Side-chain preferences of a minibinder against a Chthonomonas DinB superfamily protein

The target is a DinB superfamily protein from Chthonomonas, or possibly one domain of it, with the sequence: MLPPFVRANLVSALQNTPTVLEALTASVPLGSPIWDIRPDPKRFTLREVLAHLADWEEVFQNRIIRIRDEYLPKLPDLDPDEFAQQHHYAASDPHRQRDLFAERRQATVEIVKGLPNRAWERKGRYMEESPRVKGPMTIESWIAQMVAHDVYHIRQIVDWLAYTQQGRKE

The starting design is a 71-residue minibinder with the sequence: MSLKNLKKALKKLFKIFNFFEGFKDKDKQYVKSVRKNSTDSKEIIRAQRKLLEKYQKKIEKFLEEFFGFFS

This is the structural model for those sequences.
Amino acid sequence: MLPPFVRANLVSALQNTPTVLEALTASVPLGSPIWDIRPDPKRFTLREVLAHLADWEEVFQNRIIRIRDEYLPKLPDLDPDEFAQQHHYAASDPHRQRDLFAERRQATVEIVKGLPNRAWERKGRYMEESPRVKGPMTIESWIAQMVAHDVYHIRQIVDWLAYTQQGRKE
Amino acid sequence: MSLKNLKKALKKLFKIFNFFEGFKDKDKQYVKSVRKNSTDSKEIIRAQRKLLEKYQKKIEKFLEEFFGFFS
Repeated sequence: MLPPFVRANLVSALQNTPTVLEALTASVPLGSPIWDIRPDPKRFTLREVLAHLADWEEVFQNRIIRIRDEYLPKLPDLDPDEFAQQHHYAASDPHRQRDLFAERRQATVEIVKGLPNRAWERKGRYMEESPRVKGPMTIESWIAQMVAHDVYHIRQIVDWLAYTQQGRKE
Repeated sequence: MSLKNLKKALKKLFKIFNFFEGFKDKDKQYVKSVRKNSTDSKEIIRAQRKLLEKYQKKIEKFLEEFFGFFS
């Protein structure tokens, strides 16, 4: 069980992620080729990252709700690449997806703020054993994972933007 | 991207990380100096990346130590 101030810091981080994404991306024009650069062929473009964040916010929110409401629920281990294909991330509007993420994150934060302290200790698990995690995971651990996920993709966004700023190897 | 937007993003990143696990005085002075004084977008981006690298390492270590993740 984490100290109360650590829990408050996690919630604060979650609440502020939309403002970071706004600052990094809102001024990039919709028609800019920057949205579709692929510095790493195995990873999302900027356009796709924003769509992924919007989609995964709904995934995380549903996990939190199920753990809050069910005893030790078995949660599916979803494939982000399948979602990217099914939901056509490559054709998405990155400004709309960023704004959708912000709207969904606001709802998630309200859900988390409404949790009693003991609910943070409630547990769920994957439907099958995950190579990343052994055994049941608490709501507290899922919230911490959301912060890590935010940081991972913010770093990706900054790296992709930096790639365009440093120019091409000419 | 404009210098203004790059500096705004740096400020927001620093605020998020400072809330989770405060920075040392040296880190605070570095970020403040870059935000106020830099006219070089590459320097601002390097500051953003440095903060994100530190934050990612700390959150990953935190997940490992408290929850047994990512080891």

The site is mostly helical. Helix 1 of the starting binder lies along the target from N9 to S27, covering A13, V20, A23 and L24. Helix 3 follows a second stretch, where the target's nonpolar A144, V147, V151, I154 and V158 run beside its charged R155 and D159, and ends near target L2. All structures and binding effects described here are computed predictions, with no laboratory measurement behind them. Each variant is made from the running best, initially the starting design, and compared with it.

(1) F67Q with F69W is predicted to weaken binding greatly. In the starting binder, F67 closes helix 3 against target L2, E140, S141 and A144, while F69, in the following loop, rests on target M137, S141 and Q145. The variant cannot be placed reliably, so its contacts are unknown. A polar amide may be a poor substitute for the ring at 67, or tryptophan may be too large at 69. The starting design is retained.

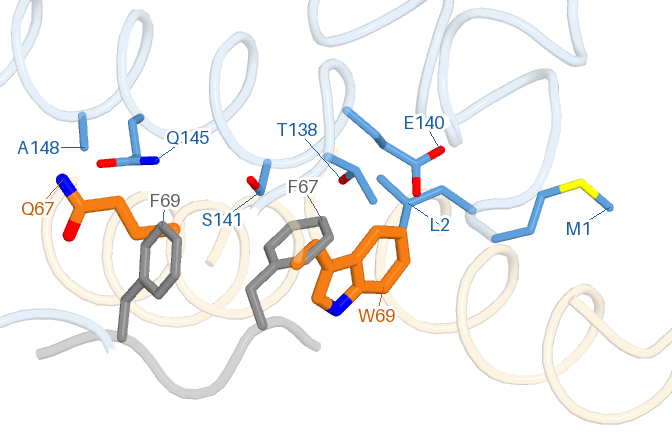
F67Q and F69W laid onto the earlier pose near target L2, E140, S141 and Q145, with old side chains in gray, new ones in orange and target residues in blue. These views use one predicted model apiece and draw its polar contacts as dashes; the description keeps to bonds found in a majority of the models.

(2) According to the structural model, K12Y, K15F and S71L together increase binding. Binder K12 lay against target T19 and V20, whereas tyrosine lies against N16 and T19, a polar patch that may suit a broad ring with a hydroxyl. Binder F15 only grazes target N16, and L71, like the serine before it, finds no lasting partner. Binder L13 and F17 gain contacts with target I154 and V151, which may outweigh losses such as the hydrogen bond from binder N5 to target S27. No single replacement can take the credit, and all three pass into the new running best.

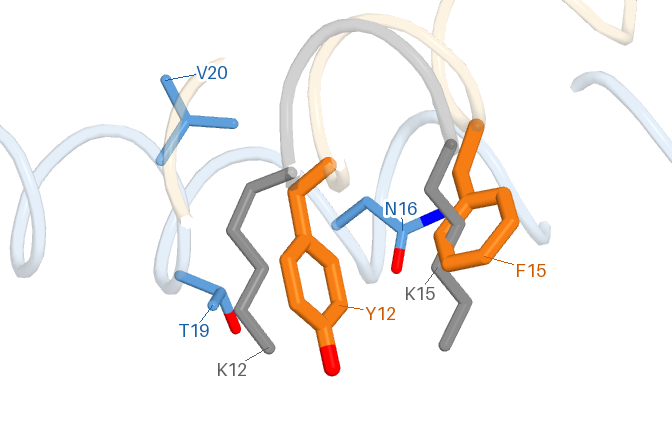
K12Y and K15F beside target N16, T19 and V20.

(3) For N5L with F67H, the prediction is much weaker binding than in the running best. Binder position 5 goes from skimming target A23 and S27 to resting on A23. Histidine at 67, however, holds none of the phenylalanine's contacts with target L2, E140, S141 and A144. The smaller, more polar ring is the likelier cause, and neither replacement is kept.

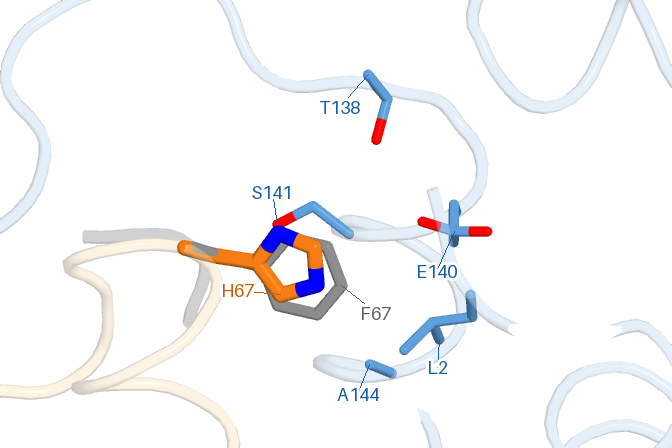
F67H with target L2, E140, S141 and A144.

(4) Once M1F, E60S and F62Y are made, the binder is expected to grip the target far more loosely. Binder M1 lay against target L24 and L161, but phenylalanine meets the polar Q165 instead. Binder S60 gives up a marginal contact with target Y152, while Y62 keeps target L2 and adds V6. The lost leucine contacts may matter, as may the broken salt bridge between binder E53 and target R155. The variant is discarded.

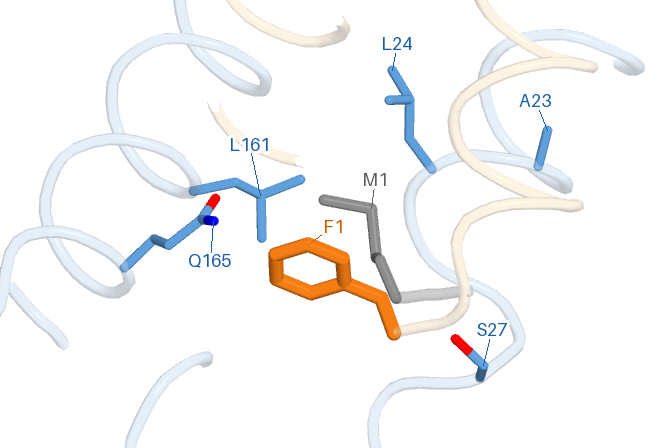
M1F near target L24, L161 and Q165.

(5) The combination of R49E and F66N seems to leave predicted binding about the same. Binder R49 lay across target V158 and A162 and formed a salt bridge with D159; glutamate instead puts a like charge beside that aspartate. Binder N66 keeps target L2 but loses target M1. The contacts do not explain the neutral result: either the salt bridge is dispensable or N66 offsets its loss. The running best is unchanged.

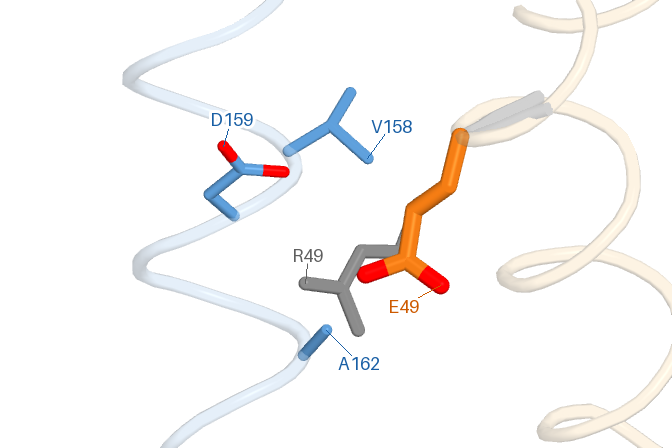
R49E beside target V158, D159 and A162.

(6) E53D, Q56I and F66K, applied together, yield a looser binder in the model. The shorter acid at 53 still pairs with target R155, and K66 still reaches target L2. Isoleucine at 56 touches target V151 and R155, but loses Y152 and cannot reproduce glutamine's hydrogen bond to R155. Binder R49 also comes close to the like charge of R155. A poorer polar environment for that target arginine may explain the result, and the replacements are dropped.

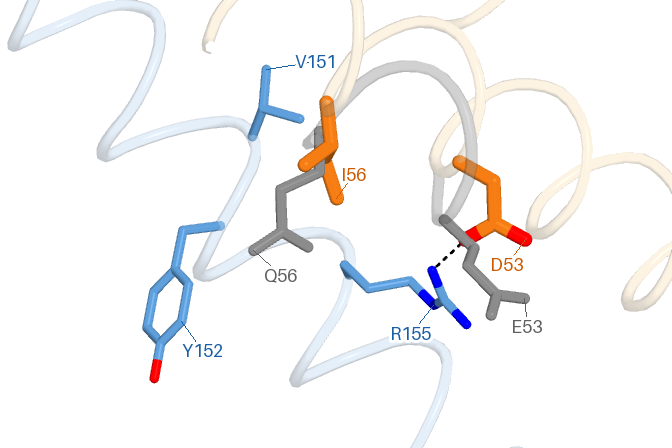
Q56I and E53D with target V151, Y152 and R155.

(7) F67M with F70M sharply weakens computed binding. Methionine at 67 leaves the patch formed by target L2, E140, S141 and A144 for V133 and M137, while binder position 70 moves from target K134 to T138. Both new side chains are nonpolar, which suggests that this end of the binder depends on shape as well as hydrophobicity. Both phenylalanines stay.

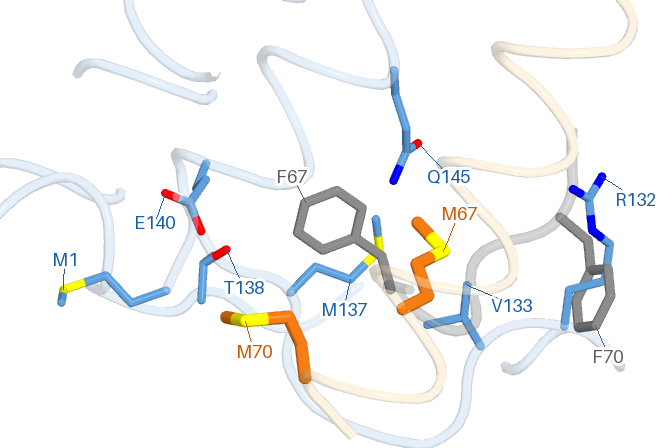
F67M and F70M among target V133, M137, T138 and E140.

(8) According to the model, R49N with E53D greatly decreases binding. Asparagine at 49 scarcely reaches target V158 and D159 and forms no salt bridge, although binder D53 retains one with target R155. Binder Q56 also loses its packing against target V151 and Y152. Since an earlier variant tolerated R49E, charge alone is an unlikely explanation; shortening two side chains on adjacent helical turns may be the greater problem. Neither replacement is carried forward.

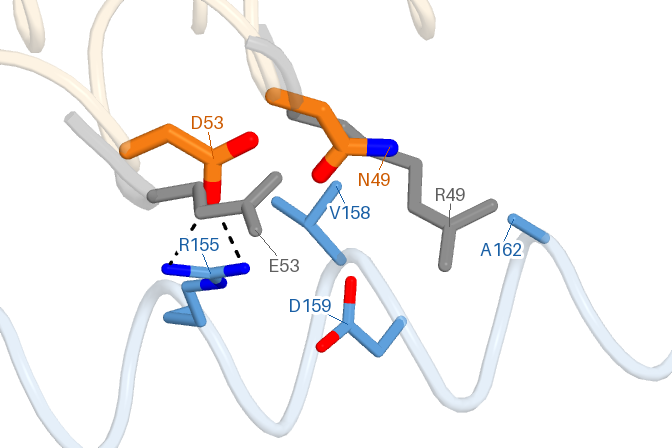
R49N and E53D facing target R155, V158, D159 and A162.

(9) For K8I, A9S and I45F, predicted binding falls far below that of the running best. Binder I8 keeps target A23 but loses T19, and S9 brings a hydroxyl against the nonpolar target L24. Binder F45 covers target L161, A162 and Q165, where isoleucine only brushed A162. Meanwhile binder M1 loses target L24 and binder R49 loses target A162, so the ring may gain its contacts at its neighbours' expense. The variant is set aside.

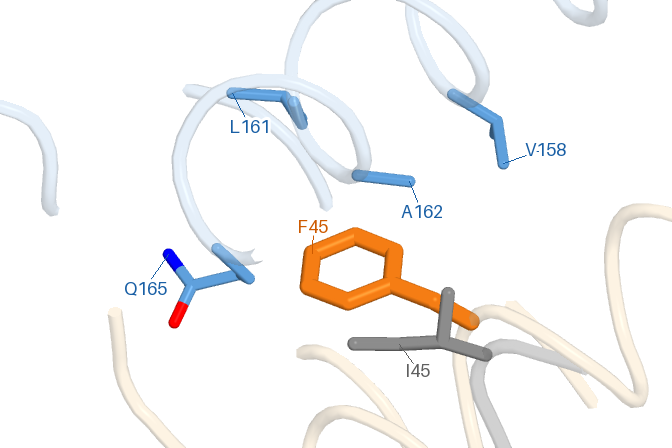
I45F near target V158, L161, A162 and Q165.

(10) With Y12N, L13M and R49N in place, the binder is expected to hold the target much more loosely. In the running best, Y12 covers target N16 and T19, L13 spans target V20 and I154, and R49 pairs with target D159. No dependable complex emerges for the variant. The short asparagines plausibly remove packing from both binding helices at once, and the running best stands.

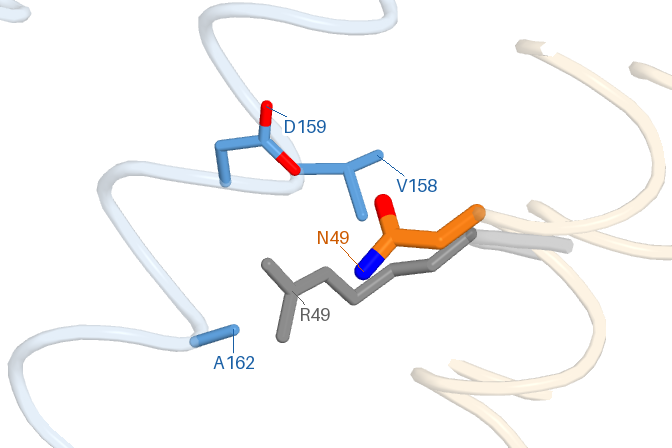
R49N with target V158, D159 and A162.

(11) The set N5Q, Y12R and F19Y seems to hurt predicted binding badly. Binder position 5 remains marginal, but R12 has no stable partner where tyrosine covered target N16 and T19. Binder F19 sat against target N9, L10 and V147, whereas Y19 moves to target V6, perhaps because its hydroxyl fits poorly beside L10 and V147. Either loss could loosen helix 1, and none of the replacements is kept.

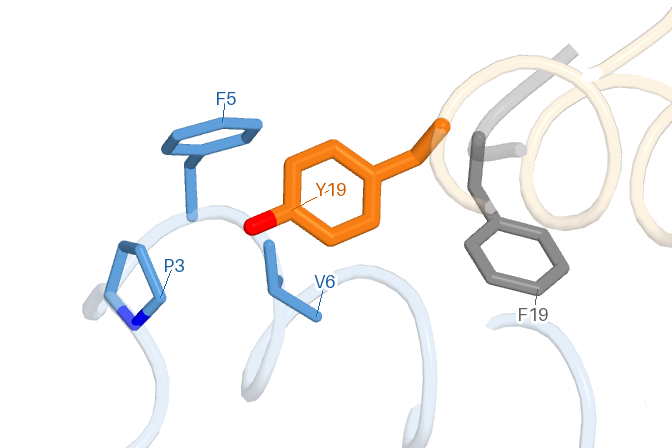
F19Y near target P3, F5 and V6, with the old binder laid onto the new pose.

(12) L52W and F62V yield a far looser binder by prediction. Binder L52 nestles among target I154, R155 and V158, and binder F62 leans on target L2. The variant's placement is too uncertain to assign contacts. Tryptophan may overfill a space suited to leucine, while valine may fall short of L2 and is also less favourable in a helix. The running best is retained.

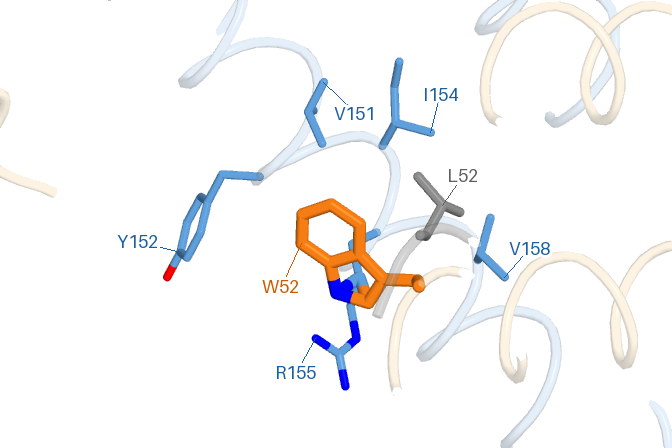
L52W among target V151, I154, R155 and V158.

(13) F66D with F69V is predicted to strengthen binding. Binder F66 lay on target M1 and L2, whereas aspartate only skims L2. At 69, valine keeps target Q145 and exchanges R132 for V133, a nonpolar partner that may suit a compact side chain. The salt bridge from binder E53 to target R155 disappears, so it is evidently not essential in the model. The contacts explain the gain only in part and do not separate the two replacements. Both enter the new running best.

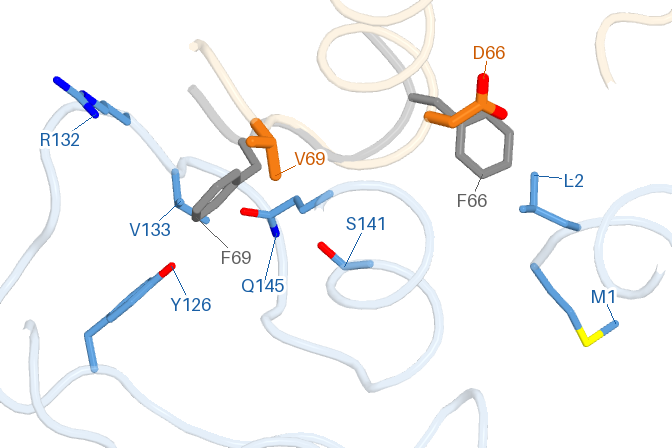
F69V and F66D with target M1, L2, R132, V133 and Q145.

(14) In the structural model, I16P, L63S and F67W decrease binding severely. Beforehand, binder I16 meets target A13 and N16, L63 meets target A144 and Q145, and F67 occupies the adjoining patch. The variant has no trustworthy bound arrangement, and each replacement is a plausible cause: proline disrupts a helix, serine removes nonpolar bulk, and tryptophan needs more room than phenylalanine. All are rejected.

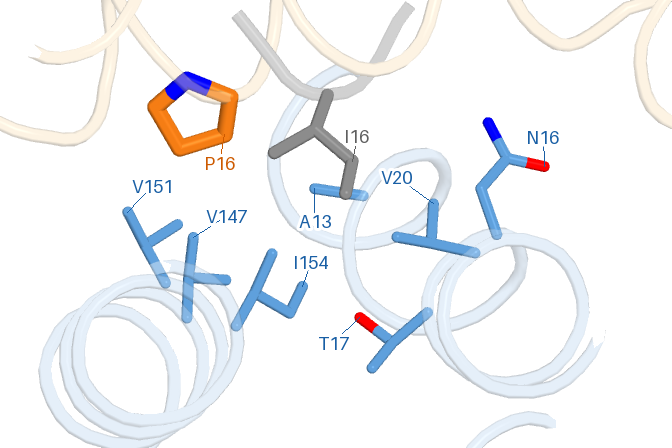
I16P near target A13, N16, T17 and V20.

(15) For L13N with F67S, the computed outcome is much weaker binding. Binder N13 still touches target V20 but no longer reaches I154, placing an amide where leucine linked two nonpolar residues. Binder S67 loses the whole patch of target L2, E140, S141 and A144. The return of the salt bridge between binder E53 and target R155 apparently cannot make up for the lost packing, and the variant is dropped.

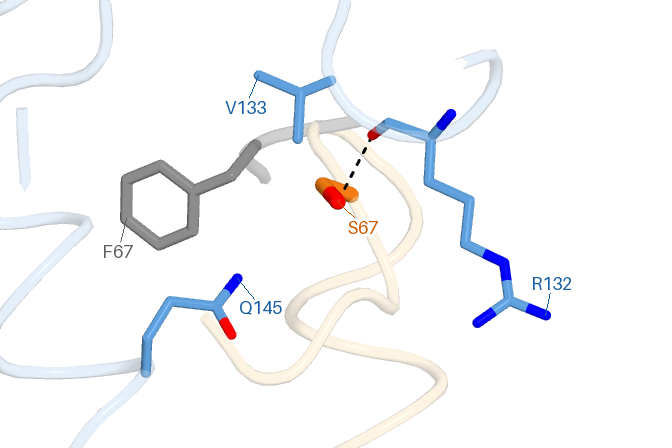
F67S with target R132, V133 and Q145, the old binder being laid onto the new pose.

(16) Once Q56F, I59F and F70H are made, the binder is predicted to grip more loosely than the running best. Binder F56 keeps target V151 and Y152 but forfeits the hydrogen bond to R155. Binder F59 adds target V147 to A148 and V151. Binder H70 preserves the backbone hydrogen bond with target R132 but loses contact with K134. The extra aromatic surface on helix 3 seems not to repay these losses, so the running best stays.

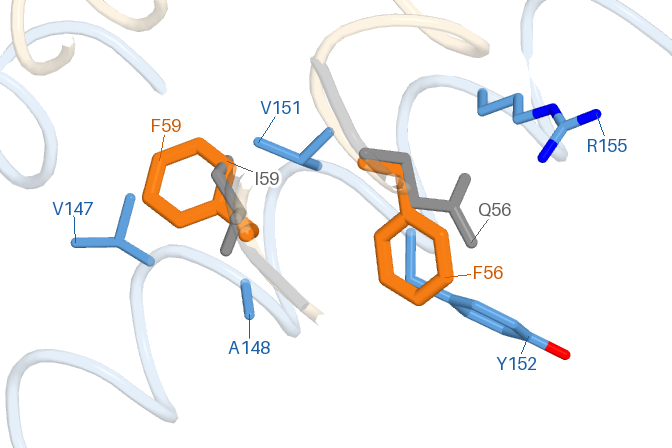
Q56F and I59F against target V147, A148, V151, Y152 and R155.

(17) The pairing of R49Q and Q56Y appears to hurt modelled binding greatly. In the running best, R49 forms the salt bridge to target D159 and Q56 the hydrogen bond to target R155. The variant cannot be positioned with confidence. Glutamine lacks arginine's reach and charge, and tyrosine may crowd target V151 and Y152, but their shares of the effect are unknown. Neither is adopted.

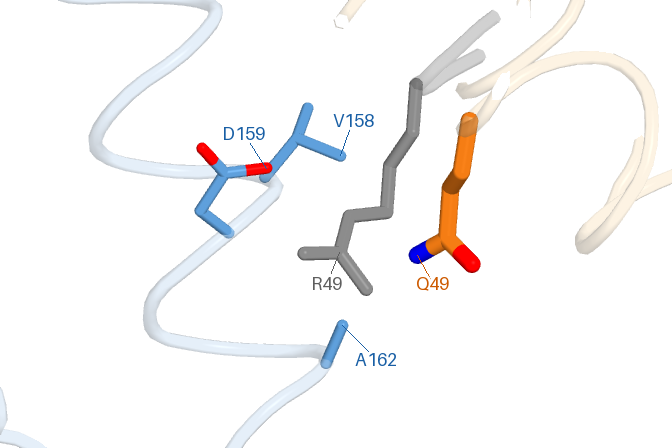
R49Q beside target V158, D159 and A162.

(18) A9V, Q56F and I59F, applied to the running best, are predicted to yield a far looser binder. Binder A9 sits against target L24, while Q56 and I59 flank target V151; the new contacts cannot be determined reliably. The same two phenylalanines cost less in variant 16, which suggests that a branched valine fits badly at 9. That variant also carried F70H, however, so the comparison is imperfect. The replacements are not kept.

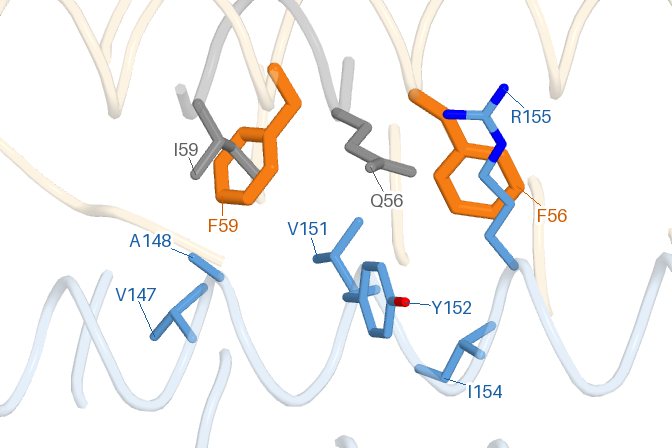
Q56F and I59F with target V147, A148, V151, I154 and R155.

The best design overall is variant 13, which carries K12Y, K15F, F66D, F69V and S71L and is predicted to bind far better than the starting design. Its sequence is: MSLKNLKKALKYLFFIFNFFEGFKDKDKQYVKSVRKNSTDSKEIIRAQRKLLEKYQKKIEKFLEEDFGVFL

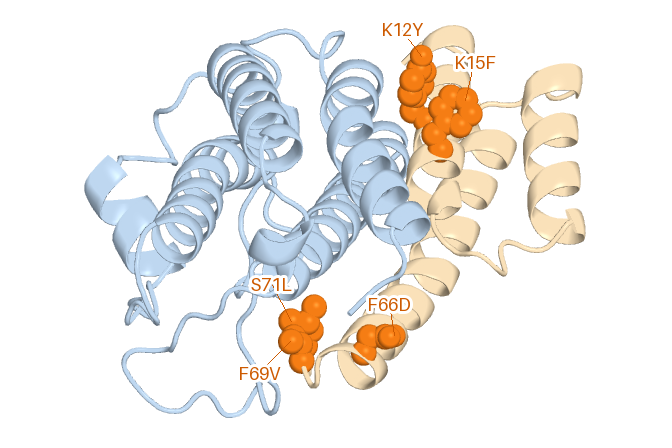
The final complex, with the target in pale blue, the binder in pale orange and side chains that differ from the start as orange spheres.

The final interface is modelled with confidence, although preferences at single positions remain inferences because every variant combines replacements. On binder helix 1, the predictions favour a small A9 against target L24, an aromatic Y12 over target N16 and T19, and nonpolar L13, I16, F17 and F19 against a surface that includes target L10, A13, V20, V147, V151 and I154. Ahead of this helix, the binder's flexible M1 spans target L24 and L161.

On helix 3, they favour aliphatic side chains of moderate size at 52, 59 and 63, a glutamine at 56 that both packs and hydrogen-bonds to target R155, and a long side chain at 49, where arginine pairs with target D159 but may not be indispensable. Phenylalanine at 67 has the most consistent support, since every variant that replaces it fares far worse. The binder's tail follows a target loop, with a compact V69 against target V133 and backbone hydrogen bonds from G68 and F70 to target K134 and R132. Position 66 needs no ring.

The predictions weigh against polar replacements at binder positions 13 and 67, shortening 49 and 53 together, proline within helix 1, and extra bulk at 9, 45, 52, 56 or 59. They favour side chains that fit the existing packing over larger ones that merely touch more of the target.